Substitutions in a minibinder against a toluene tolerance protein

The target, a toluene tolerance protein from unclassified Porticoccaceae: MDDIMTRFKKIIGGLWLCFSILGAAHNASAEVLEQNPFDNIEQMTTKVIAIIAEHKDQYPSNEVVYFHALDRLMGEYVDFSRIAGRVMGVHSKASSADQRGRFIALFREGLVETYGRGLMSYGDEKIVLVNREALDPKIRAIKVLQQIRSATAIYPLEYWVARKKTGEWKVINVVLNGINLESIFKSQFTKAAQKSSANLDEVIDSWLKSAD

The starting design, a minibinder of 66 residues: MSEELEKEVKKLIDELKEYFEKKRKESKPSIFGLALASVVQVVNNFDDPEDKREVLEEIKSKFMKQ

Folding the sequences together gives this model.
């Protein structure tokens, strides 16, 4: 009796391991290996366009699903922790781990929702990377320049990309047609901190109030 | 003085929202949707009208003809 059950468990266990190995291989093939910041930005651009195309026909009724998909993608390509620290500026060193963690979460959520709505106006423009170059292996930060090209105009879109200690390149700033987004957000945080006498909990708790 | 600045800022906000909404609806590049998102960020997250005006004028200068 027990020998039959033991034999049956071994067979099921073996099949379970095969499933786990196949599942891991499938997930590994979807993993982004970010050794080149120019390829990284091109891959991100392609994937953002694909998410927009997938959700556009049901937008805005599918807004929650769309923002979730975009958030997952941005987590692969954007260093929200580093951006949040740069946005906090001088207040980052004075902040607790809890304060930083709460700000990172609110900052990320607000960015995905606000700019995710903006991304839904993507049409048929071409997005061309224009500054591809060979990398010095010592470089840990670089600017990747794209142009948004329409029939009537060209709009620069610049990414600041930095290498993490783990080796992958992630976005740490966007310059949107010459508008430095880090500068805007850092000014916002700094002004709020001045108004609150550097009460960081107050600044964080009021971050990105209703768009209405 | 403060009321006059607030009126000026409201007019600027309305101008930029109208311009970017028009550009976005004309099936223009996503850049105008992202510009509108930037205006919304400024409106919602700066309290001081002078701070709003400073950033909104920069956005205007980069996206609208002089």
């Amino acid at each position: 009796m027990d020998d039959i059950m033991t034999r049956f468990k071994k067979i099921i266990g073996g099949l379970w391991l095969c499933f786990s190995i196949l599942g891991a291989a499938h997930n590994a093939s979807a993993e982004v290996l970010e050794q080149n910041p120019f390829d990284n930005i091109e891959q991100m651009t392609t994937k953002v366009i694909a998410i927009i195309a997938e959700h556009k026909d049901q937008y805005p009724s599918n807004e929650v699903v769309y923002f979730h998909a975009l958030d997952r993608l941005m987590g692969e390509y954007v260093d929200f922790s580093r951006i949040a620290g740069r946005v906090m500026g001088v207040h980052s060193k004075a902040s607790s781990a809890d304060q930083r963690g709460r700000f990172i979460a609110l900052f990320r959520e607000g960015l995905v929702e606000t700019y995710g709505r903006g991304l839904m106006s993507y049409g048929d423009e071409k997005i061309v990377l224009v500054n591809r170059e060979a990398l010095d292996p010592k470089i840990r930060a670089i600017k990747v320049l794209q142009q948004i090209r329409s029939a009537t105009a060209i709009y620069p879109l610049e990414y600041w990309v930095a290498r993490k200690k783990t080796g992958e390149w992630k976005v740490i700033n966007v310059v949107l047609n010459g508008i430095n987004l880090e500068s805007i957000f850092k000014s916002q945080f700094t002004k709020a901190a001045q108004k609150s006498s550097a009460n960081l909990d107050e600044v964080i708790d009021s971050w990105l109030k209703s768009a209405d | 003085m403060s009321e006059e600045l607030e009126k000026e800022v409201k007019k600027l906000i309305d101008e930029l929202k109208e311009y970017f909404e028009k550009k976005r609806k004309e099936s223009k590049p996503s850049i105008f949707g992202l510009a509108l998102a930037s205006v919304v960020q400024v409106v919602n997250n700066f309290d001081d009208p002078e701070d709003k005006r400073e950033v909104l004028e920069e956005i205007k200068s980069k996206f609208m003809k002089q």

The site on the target combined a hydrophobic surface, including Tyr115, Leu119, Ile148, Tyr155 and Leu176, with polar residues such as Ser121, Glu125 and Gln188. The binder's second helix lay across this surface. Its third helix met target Asn177, Ile179, Ile184 and Lys191, while its first touched Ser121. Below, residues numbered up to 66 are the binder's, and those above 100 are the target's.

Nothing was measured in a laboratory, and every structure and outcome came from computation. Each mutant was made from, and compared with, the best design so far, called the template.

1. Phe46Leu with Phe63Leu was predicted to bind far worse than the starting template. In a binder loop, Phe46 had rested against target Ser187 and Gln188, whereas leucine reached only Gln188. Leu63, in the third helix, kept target Asn177 and added Ile179. Binder Asn45 also lost its hydrogen bond to Gln188. One or both flat rings may have fitted the surface better than a branched side chain.

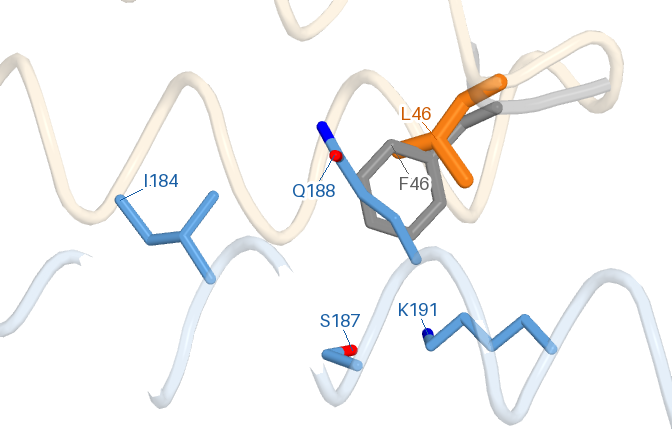
Phe46Leu, with the old side chain in gray, the new one in orange, and target Ile184, Ser187, Gln188 and Lys191 in blue. Throughout, dashed lines are the polar contacts of just the one model drawn; only those that persist from model to model count as bonds in the text.

2. Asn45Trp with Val55Arg left predicted binding about the same. In the second helix, Asn45 had formed hydrogen bonds to target Gln188 and the Leu208 backbone. Tryptophan gave these up but lay against both residues and Trp207. In the third helix, Arg55 lost valine's contact with target Ile184 and only grazed Ser183 and Ser187. The added aromatic surface may have offset the losses.

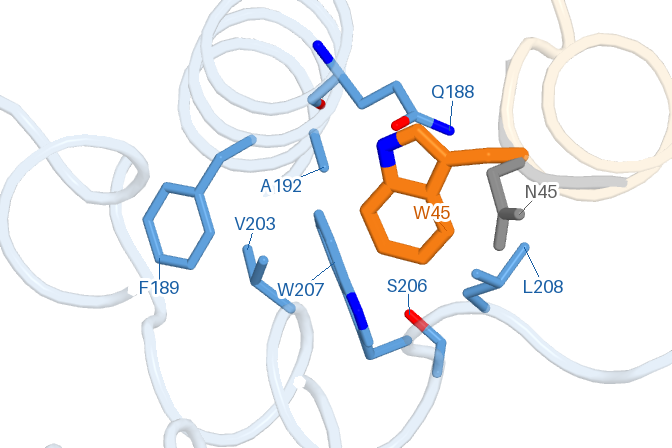
Asn45Trp among target residues including Gln188, Phe189, Trp207 and Leu208.

3. The mutant carrying Ser38Leu and Phe63Ser was predicted to bind much worse. Leu38, in the second helix, traded serine's hydrogen bond to target Tyr115 for nonpolar contact with Tyr115, Ile179, Leu181 and Ile184. Ser63 scarcely reached target Asn177, where phenylalanine had rested. The cost could have come from losing the hydroxyl at 38, the ring at 63, or both.

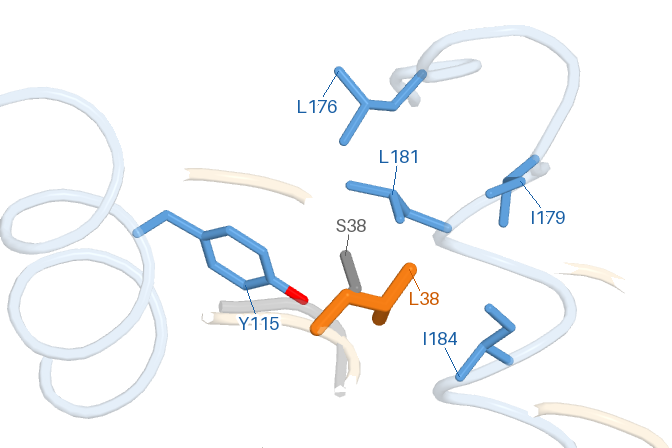
Ser38Leu beside target Tyr115, Leu176, Ile179, Leu181 and Ile184.

4. With Ser30Ala and Asn45Phe, the design was predicted to bind worse. At the start of the second helix, Ala30 kept the contact with target Tyr122 and the backbone hydrogen bond to Glu125, but lacked the hydroxyl that had also bonded Glu125. Phe45 exchanged hydrogen bonds for packing, much as tryptophan had. Since that exchange was tolerated in mutant 2, the missing hydroxyl seemed the likelier cause.

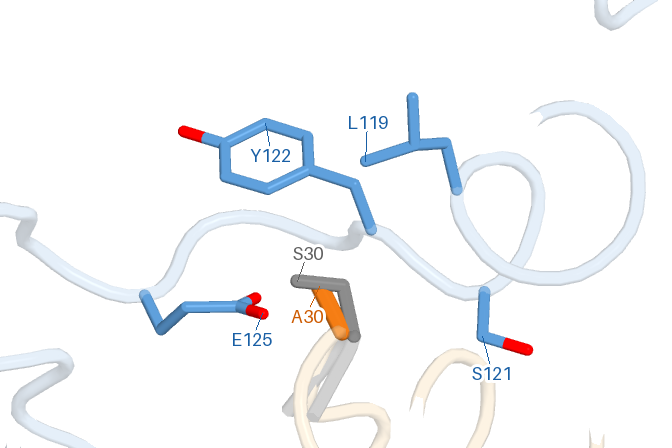
Ser30Ala with target Leu119, Ser121, Tyr122 and Glu125.

5. Ile31Tyr and Gln41Gly, both in the second helix, made predicted binding far worse. Tyr31 retained isoleucine's target partners, Ile148, Tyr155, Leu176 and Asn177, and added hydrogen bonds to Asn177 and the Pro156 backbone. Gly41 lost glutamine's contact with target Phe185. Glycine also tends to destabilize helices, which may have outweighed the new bonds, although the bulkier tyrosine could have contributed too.

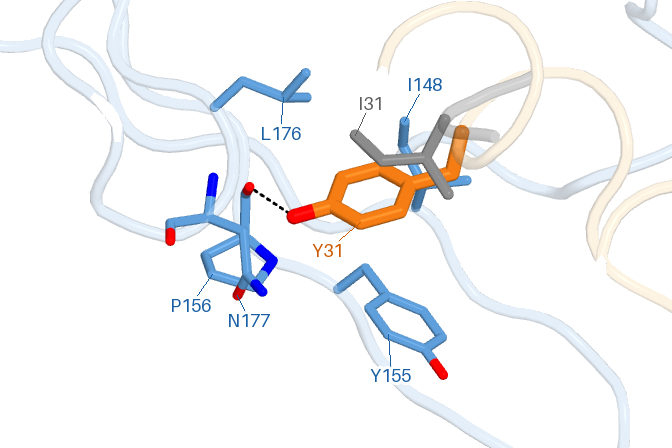
Ile31Tyr among target Ile148, Tyr155, Pro156, Leu176 and Asn177.

6. Ile31Leu with Ala37Arg was predicted to bind worse. Leu31 touched the same target residues as isoleucine. Ala37, midway along the second helix, had sat against target Thr114 and Tyr115. Arginine lost Tyr115 and, although it bonded to the target's Asp212 backbone, brought its positive charge close to target Arg117. Repulsion or excess bulk at 37 was a plausible explanation.

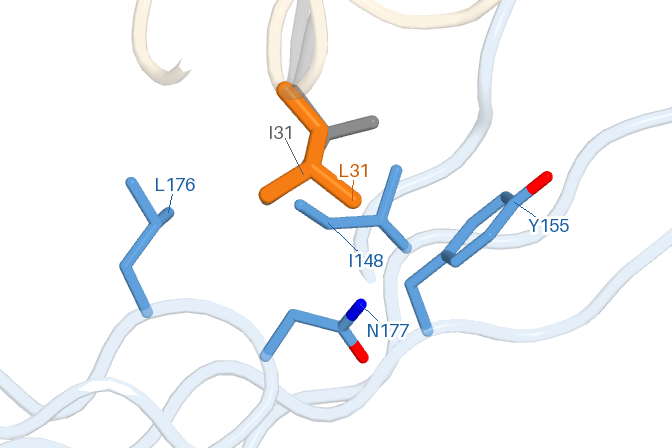
Ile31Leu next to target Ile148, Tyr155, Leu176 and Asn177.

7. Combining Leu34Ala and Asn44Gln gave a mutant predicted to bind far worse. In the template's second helix, Leu34 nestled among target Tyr115, Gly118, Leu119 and Leu176, and Asn44 bonded to the Ala211 backbone. The mutant could not be placed reliably on the target, so its contacts were unknown. Alanine may have been too small to fill the leucine's hydrophobic seat.

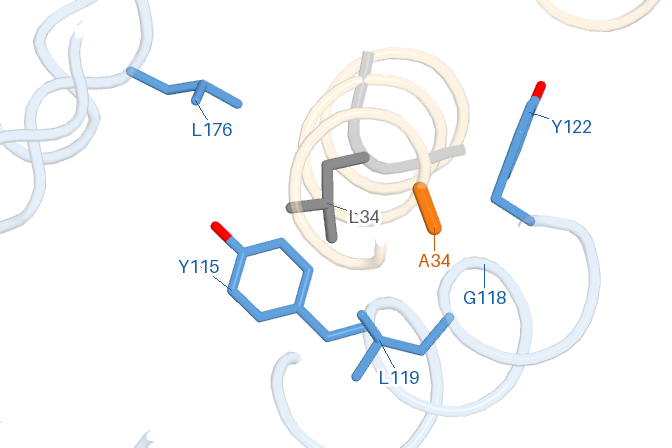
Leu34Ala with target Tyr115, Gly118, Leu119, Tyr122 and Leu176.

8. For Leu34Val with Asp51Lys, predicted binding was again far worse, and no dependable arrangement of the complex emerged. Valine is shorter than leucine and less suited to a helix. In the third helix, Asp51 had formed a salt bridge with target Lys191, a residue that a lysine would tend to repel. Either substitution could have upset the interface.

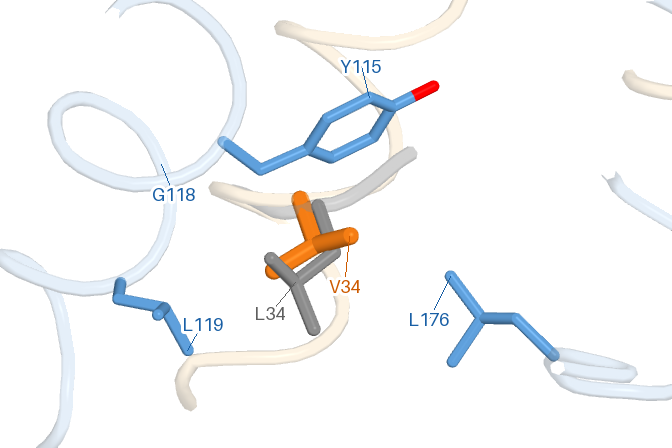
Leu34Val beside target Tyr115, Gly118, Leu119 and Leu176.

9. Ala37Leu with Glu58Lys was predicted to bind worse. Leu37 kept target Thr114 but met Arg117 and Gly118 in place of Tyr115, and neighboring binder Ser38 lost its hydrogen bond to that tyrosine. Lys58, in the third helix, only brushed target Ile179, against which glutamate had lain. As in mutant 6, a larger residue at 37 may have disturbed the fit around Tyr115.

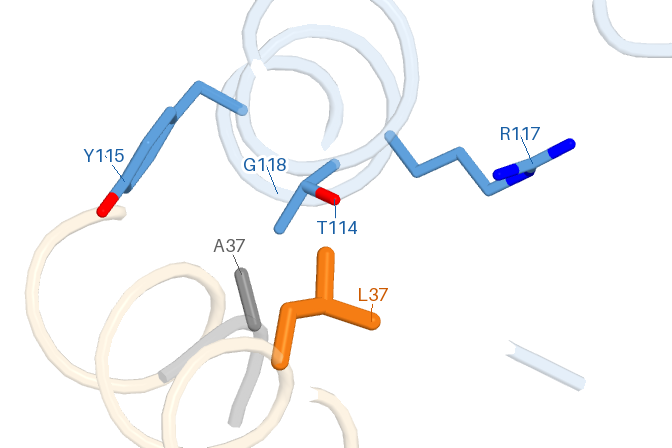
Ala37Leu near target Thr114, Tyr115, Arg117 and Gly118.

10. Ser27Glu with Ser38Thr was predicted to bind better, and this mutant became the template. At the end of the first helix, Ser27 had made no lasting target contact, whereas the longer glutamate formed a hydrogen bond to Thr152. Thr38 preserved the bond to target Tyr115 while adding a methyl group in hydrophobic surroundings. Target Ser121 gained a bond from binder Arg24 and lost one from Gly33. The benefit could not be assigned to either substitution alone.

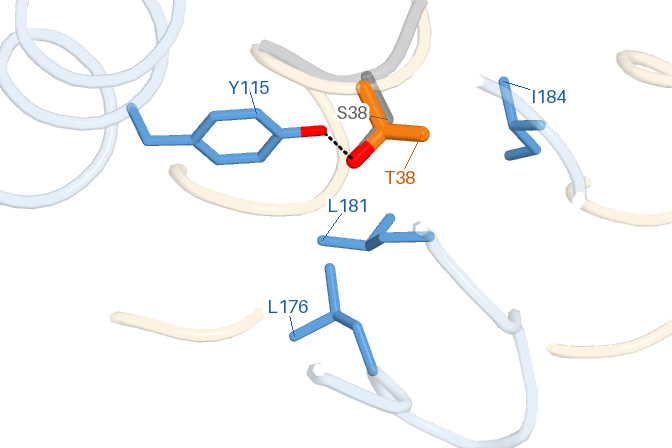
Ser38Thr among target Tyr115, Leu176, Leu181 and Ile184.

11. Phe32Arg and Asp48Ala produced a mutant predicted to bind far worse than the new template. Phe32, in the second helix, had leaned on target Tyr155, and arginine kept that contact and added a hydrogen bond. Loop position 48 had no persistent target partner before or after. Binder Ile59 lost touch with target Ile179, but the contacts did not readily explain so large a drop.

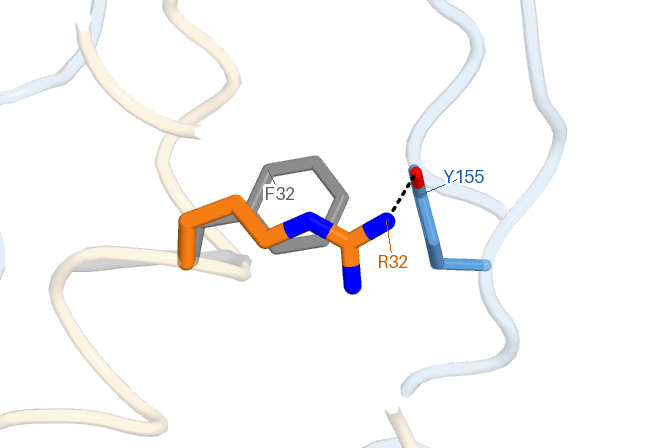
Phe32Arg beside target Tyr155.

12. Asn45Tyr with Glu58Tyr was predicted to bind about as well as the template. Tyr45 lost the hydrogen bond to target Gln188 but spread along Trp207 through Ser210 and bonded to the Leu208 backbone. Tyr58 kept target Ile179, added Ile184, and bonded to the backbones of Gly178 and Asn180. The broader contact brought no evident advantage, and neither tyrosine was carried forward.

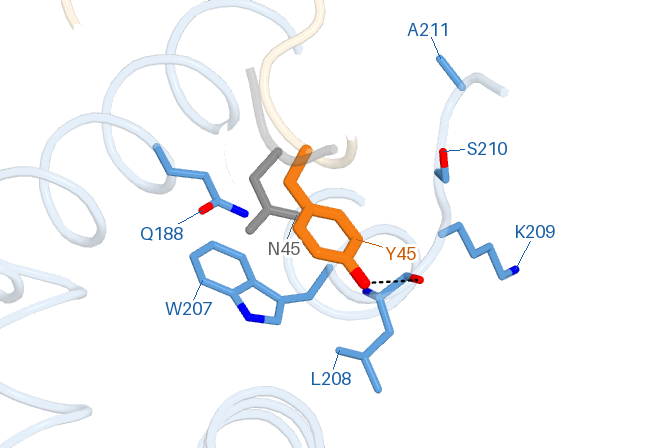
Asn45Tyr with target Gln188 and the stretch from Trp207 to Ala211.

13. Glu27Gly and Asp51Glu left predicted binding essentially unchanged, and the template stayed. Gly27 gave up the hydrogen bond to target Thr152, and binder Arg24 lost its bond to Ser121. Glu51 exchanged the salt bridge with target Lys191 for a hydrogen bond to Ser187. These polar contacts thus appeared dispensable or replaceable, which cautioned against crediting Glu27 alone for mutant 10.

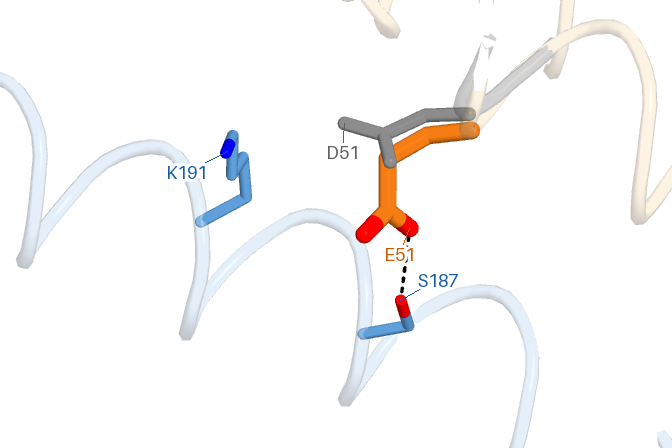
Asp51Glu near target Ser187 and Lys191.

14. The mutant with Leu34Trp and Asn45Tyr was predicted to bind worse. Trp34 kept target Tyr115, Leu119 and Leu176 and also reached Gly118 and Leu157. Tyr45 again bonded to the target's Leu208 backbone instead of Gln188. Because that tyrosine had been tolerated in mutant 12, suspicion fell on the tryptophan, which may have been too bulky for the space leucine occupied.

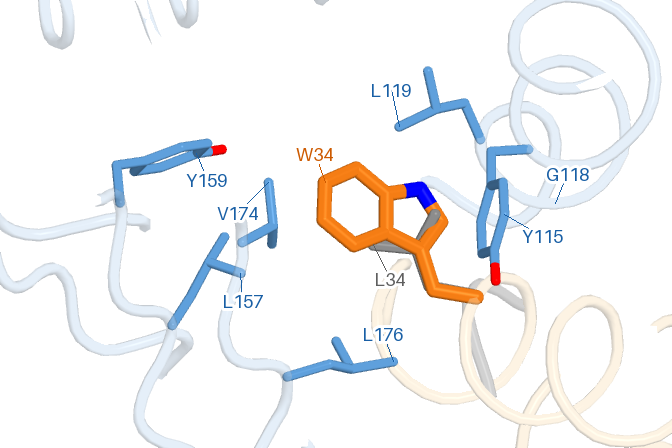
Leu34Trp among target residues including Tyr115, Leu119, Leu157 and Leu176.

15. Leu34Asp with Glu58Ser was predicted to bind far worse, and its position on the target was uncertain. Aspartate would put a charge where leucine had met target Tyr115, Leu119 and Leu176, and burying an unpaired charge is generally costly. Shortening Glu58, which had touched target Ile179, may also have mattered.

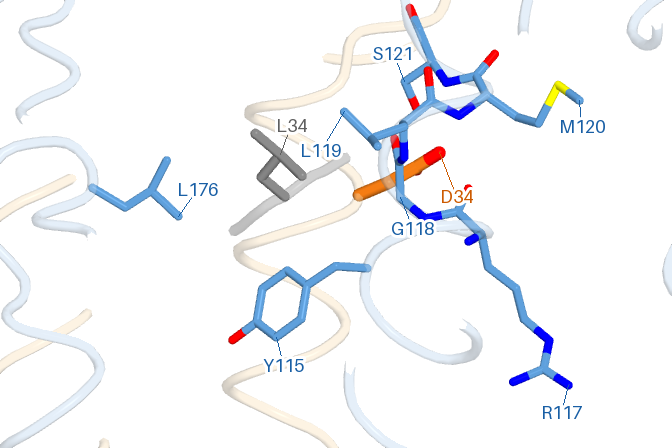
Leu34Asp, laid onto the earlier design's pose, with target residues including Tyr115, Gly118, Leu119 and Leu176.

16. Lys28Gly with Lys62Gln made little difference to predicted binding, and the pair was not kept. In the loop after the first helix, Gly28 lost lysine's backbone hydrogen bond to target Gly123 and only skimmed Ser150. Gln62, in the third helix, retained the backbone bond to target Asn177 and the packing against Gly178 and Ile179. Those contacts apparently did not require a positive charge.

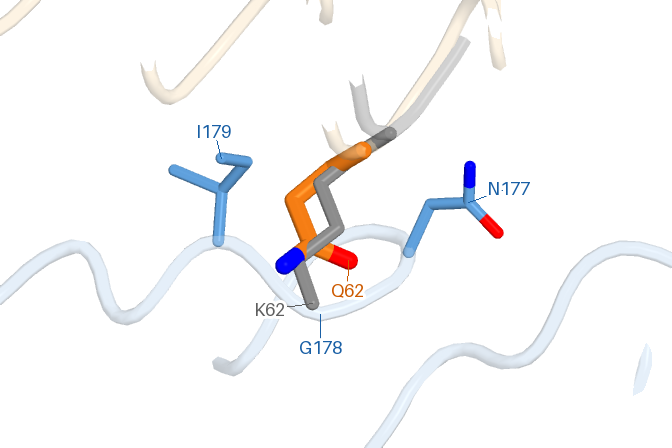
Lys62Gln alongside target Asn177, Gly178 and Ile179.

17. Lys28Gly with Pro29Ser was predicted to bind better and became the template. Here Gly28 kept the backbone bond to target Gly123. In the same loop, Pro29 had rested against target Glu125 and Ser150, whereas serine donated a hydrogen bond to Glu125. Binder Gln41 also gained a backbone bond to target Gln188. Comparison with mutant 16 pointed toward the serine, though it may have depended on the flexible glycine beside it.

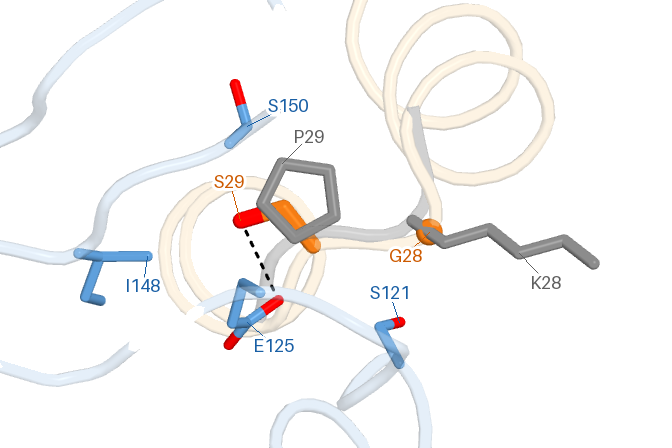
Lys28Gly and Pro29Ser with target Ser121, Glu125, Ile148 and Ser150.

18. With Ile31Lys and Val40Ala, the design was predicted to bind worse. Lys31 kept target Tyr155 but lost isoleucine's contacts with Ile148 and Leu176. Nearby, binder Phe32 came away from Tyr155 and Leu34 from Tyr115. Position 40, in the second helix, had only glancing contact in either form, so the likelier cause was a charged side chain on a hydrophobic patch.

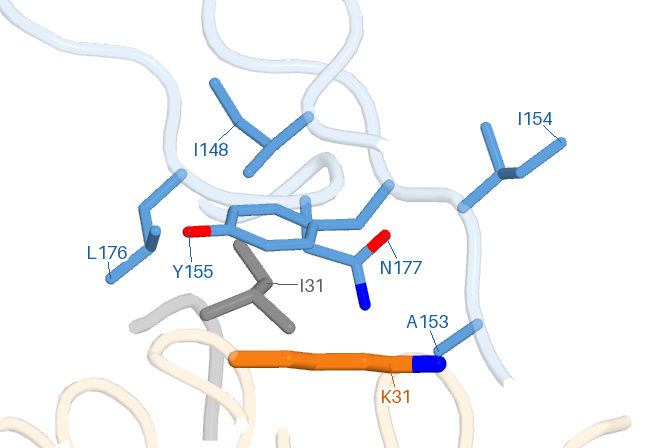
Ile31Lys among target residues including Ile148, Tyr155, Leu176 and Asn177.

The best design overall was mutant 17, which carried Ser27Glu, Lys28Gly, Pro29Ser and Ser38Thr and was predicted to bind far better than the starting design.

Its sequence: MSEELEKEVKKLIDELKEYFEKKRKEEGSSIFGLALATVVQVVNNFDDPEDKREVLEEIKSKFMKQ

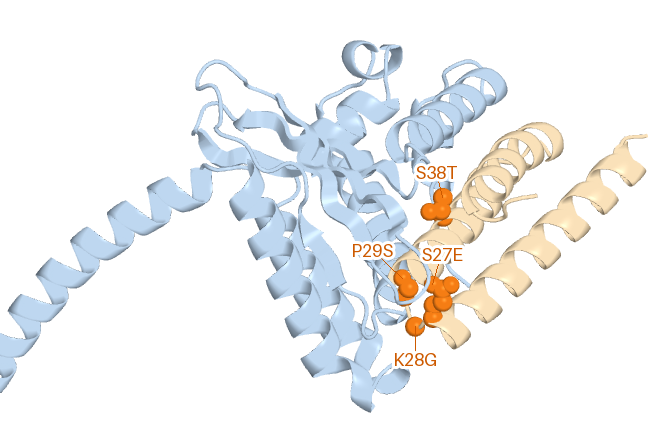
The whole final complex, with the target in pale blue, the binder in pale orange, and side chains that differ from the start as orange spheres.

Because substitutions came in pairs, what this target wanted at each position remained an inference. The predictions favored a closely fitted hydrophobic face on the binder's second helix: leucine at 34 against target Tyr115, Leu119 and Leu176, isoleucine at 31 against Ile148, Tyr155 and Leu176, phenylalanine at 32 on Tyr155, and a small alanine at 37. Around that face they favored small hydroxyl side chains, with serines at 29 and 30 bonding to target Glu125 and threonine at 38 bonding to Tyr115. The best design also kept Gln41, Phe46 and Phe63, and every mutant that replaced any of them was predicted to bind far worse.

Binder positions 27, 45, 51, 55, 58 and 62 each accepted at least one replacement, although extra aromatic contact at 45 and 58 brought no predicted gain. The predictions disfavored designs with a smaller, much larger or charged residue at 34, a positive charge at 31 or 32, a bulky residue at 37, or no hydroxyl at 30 or 38.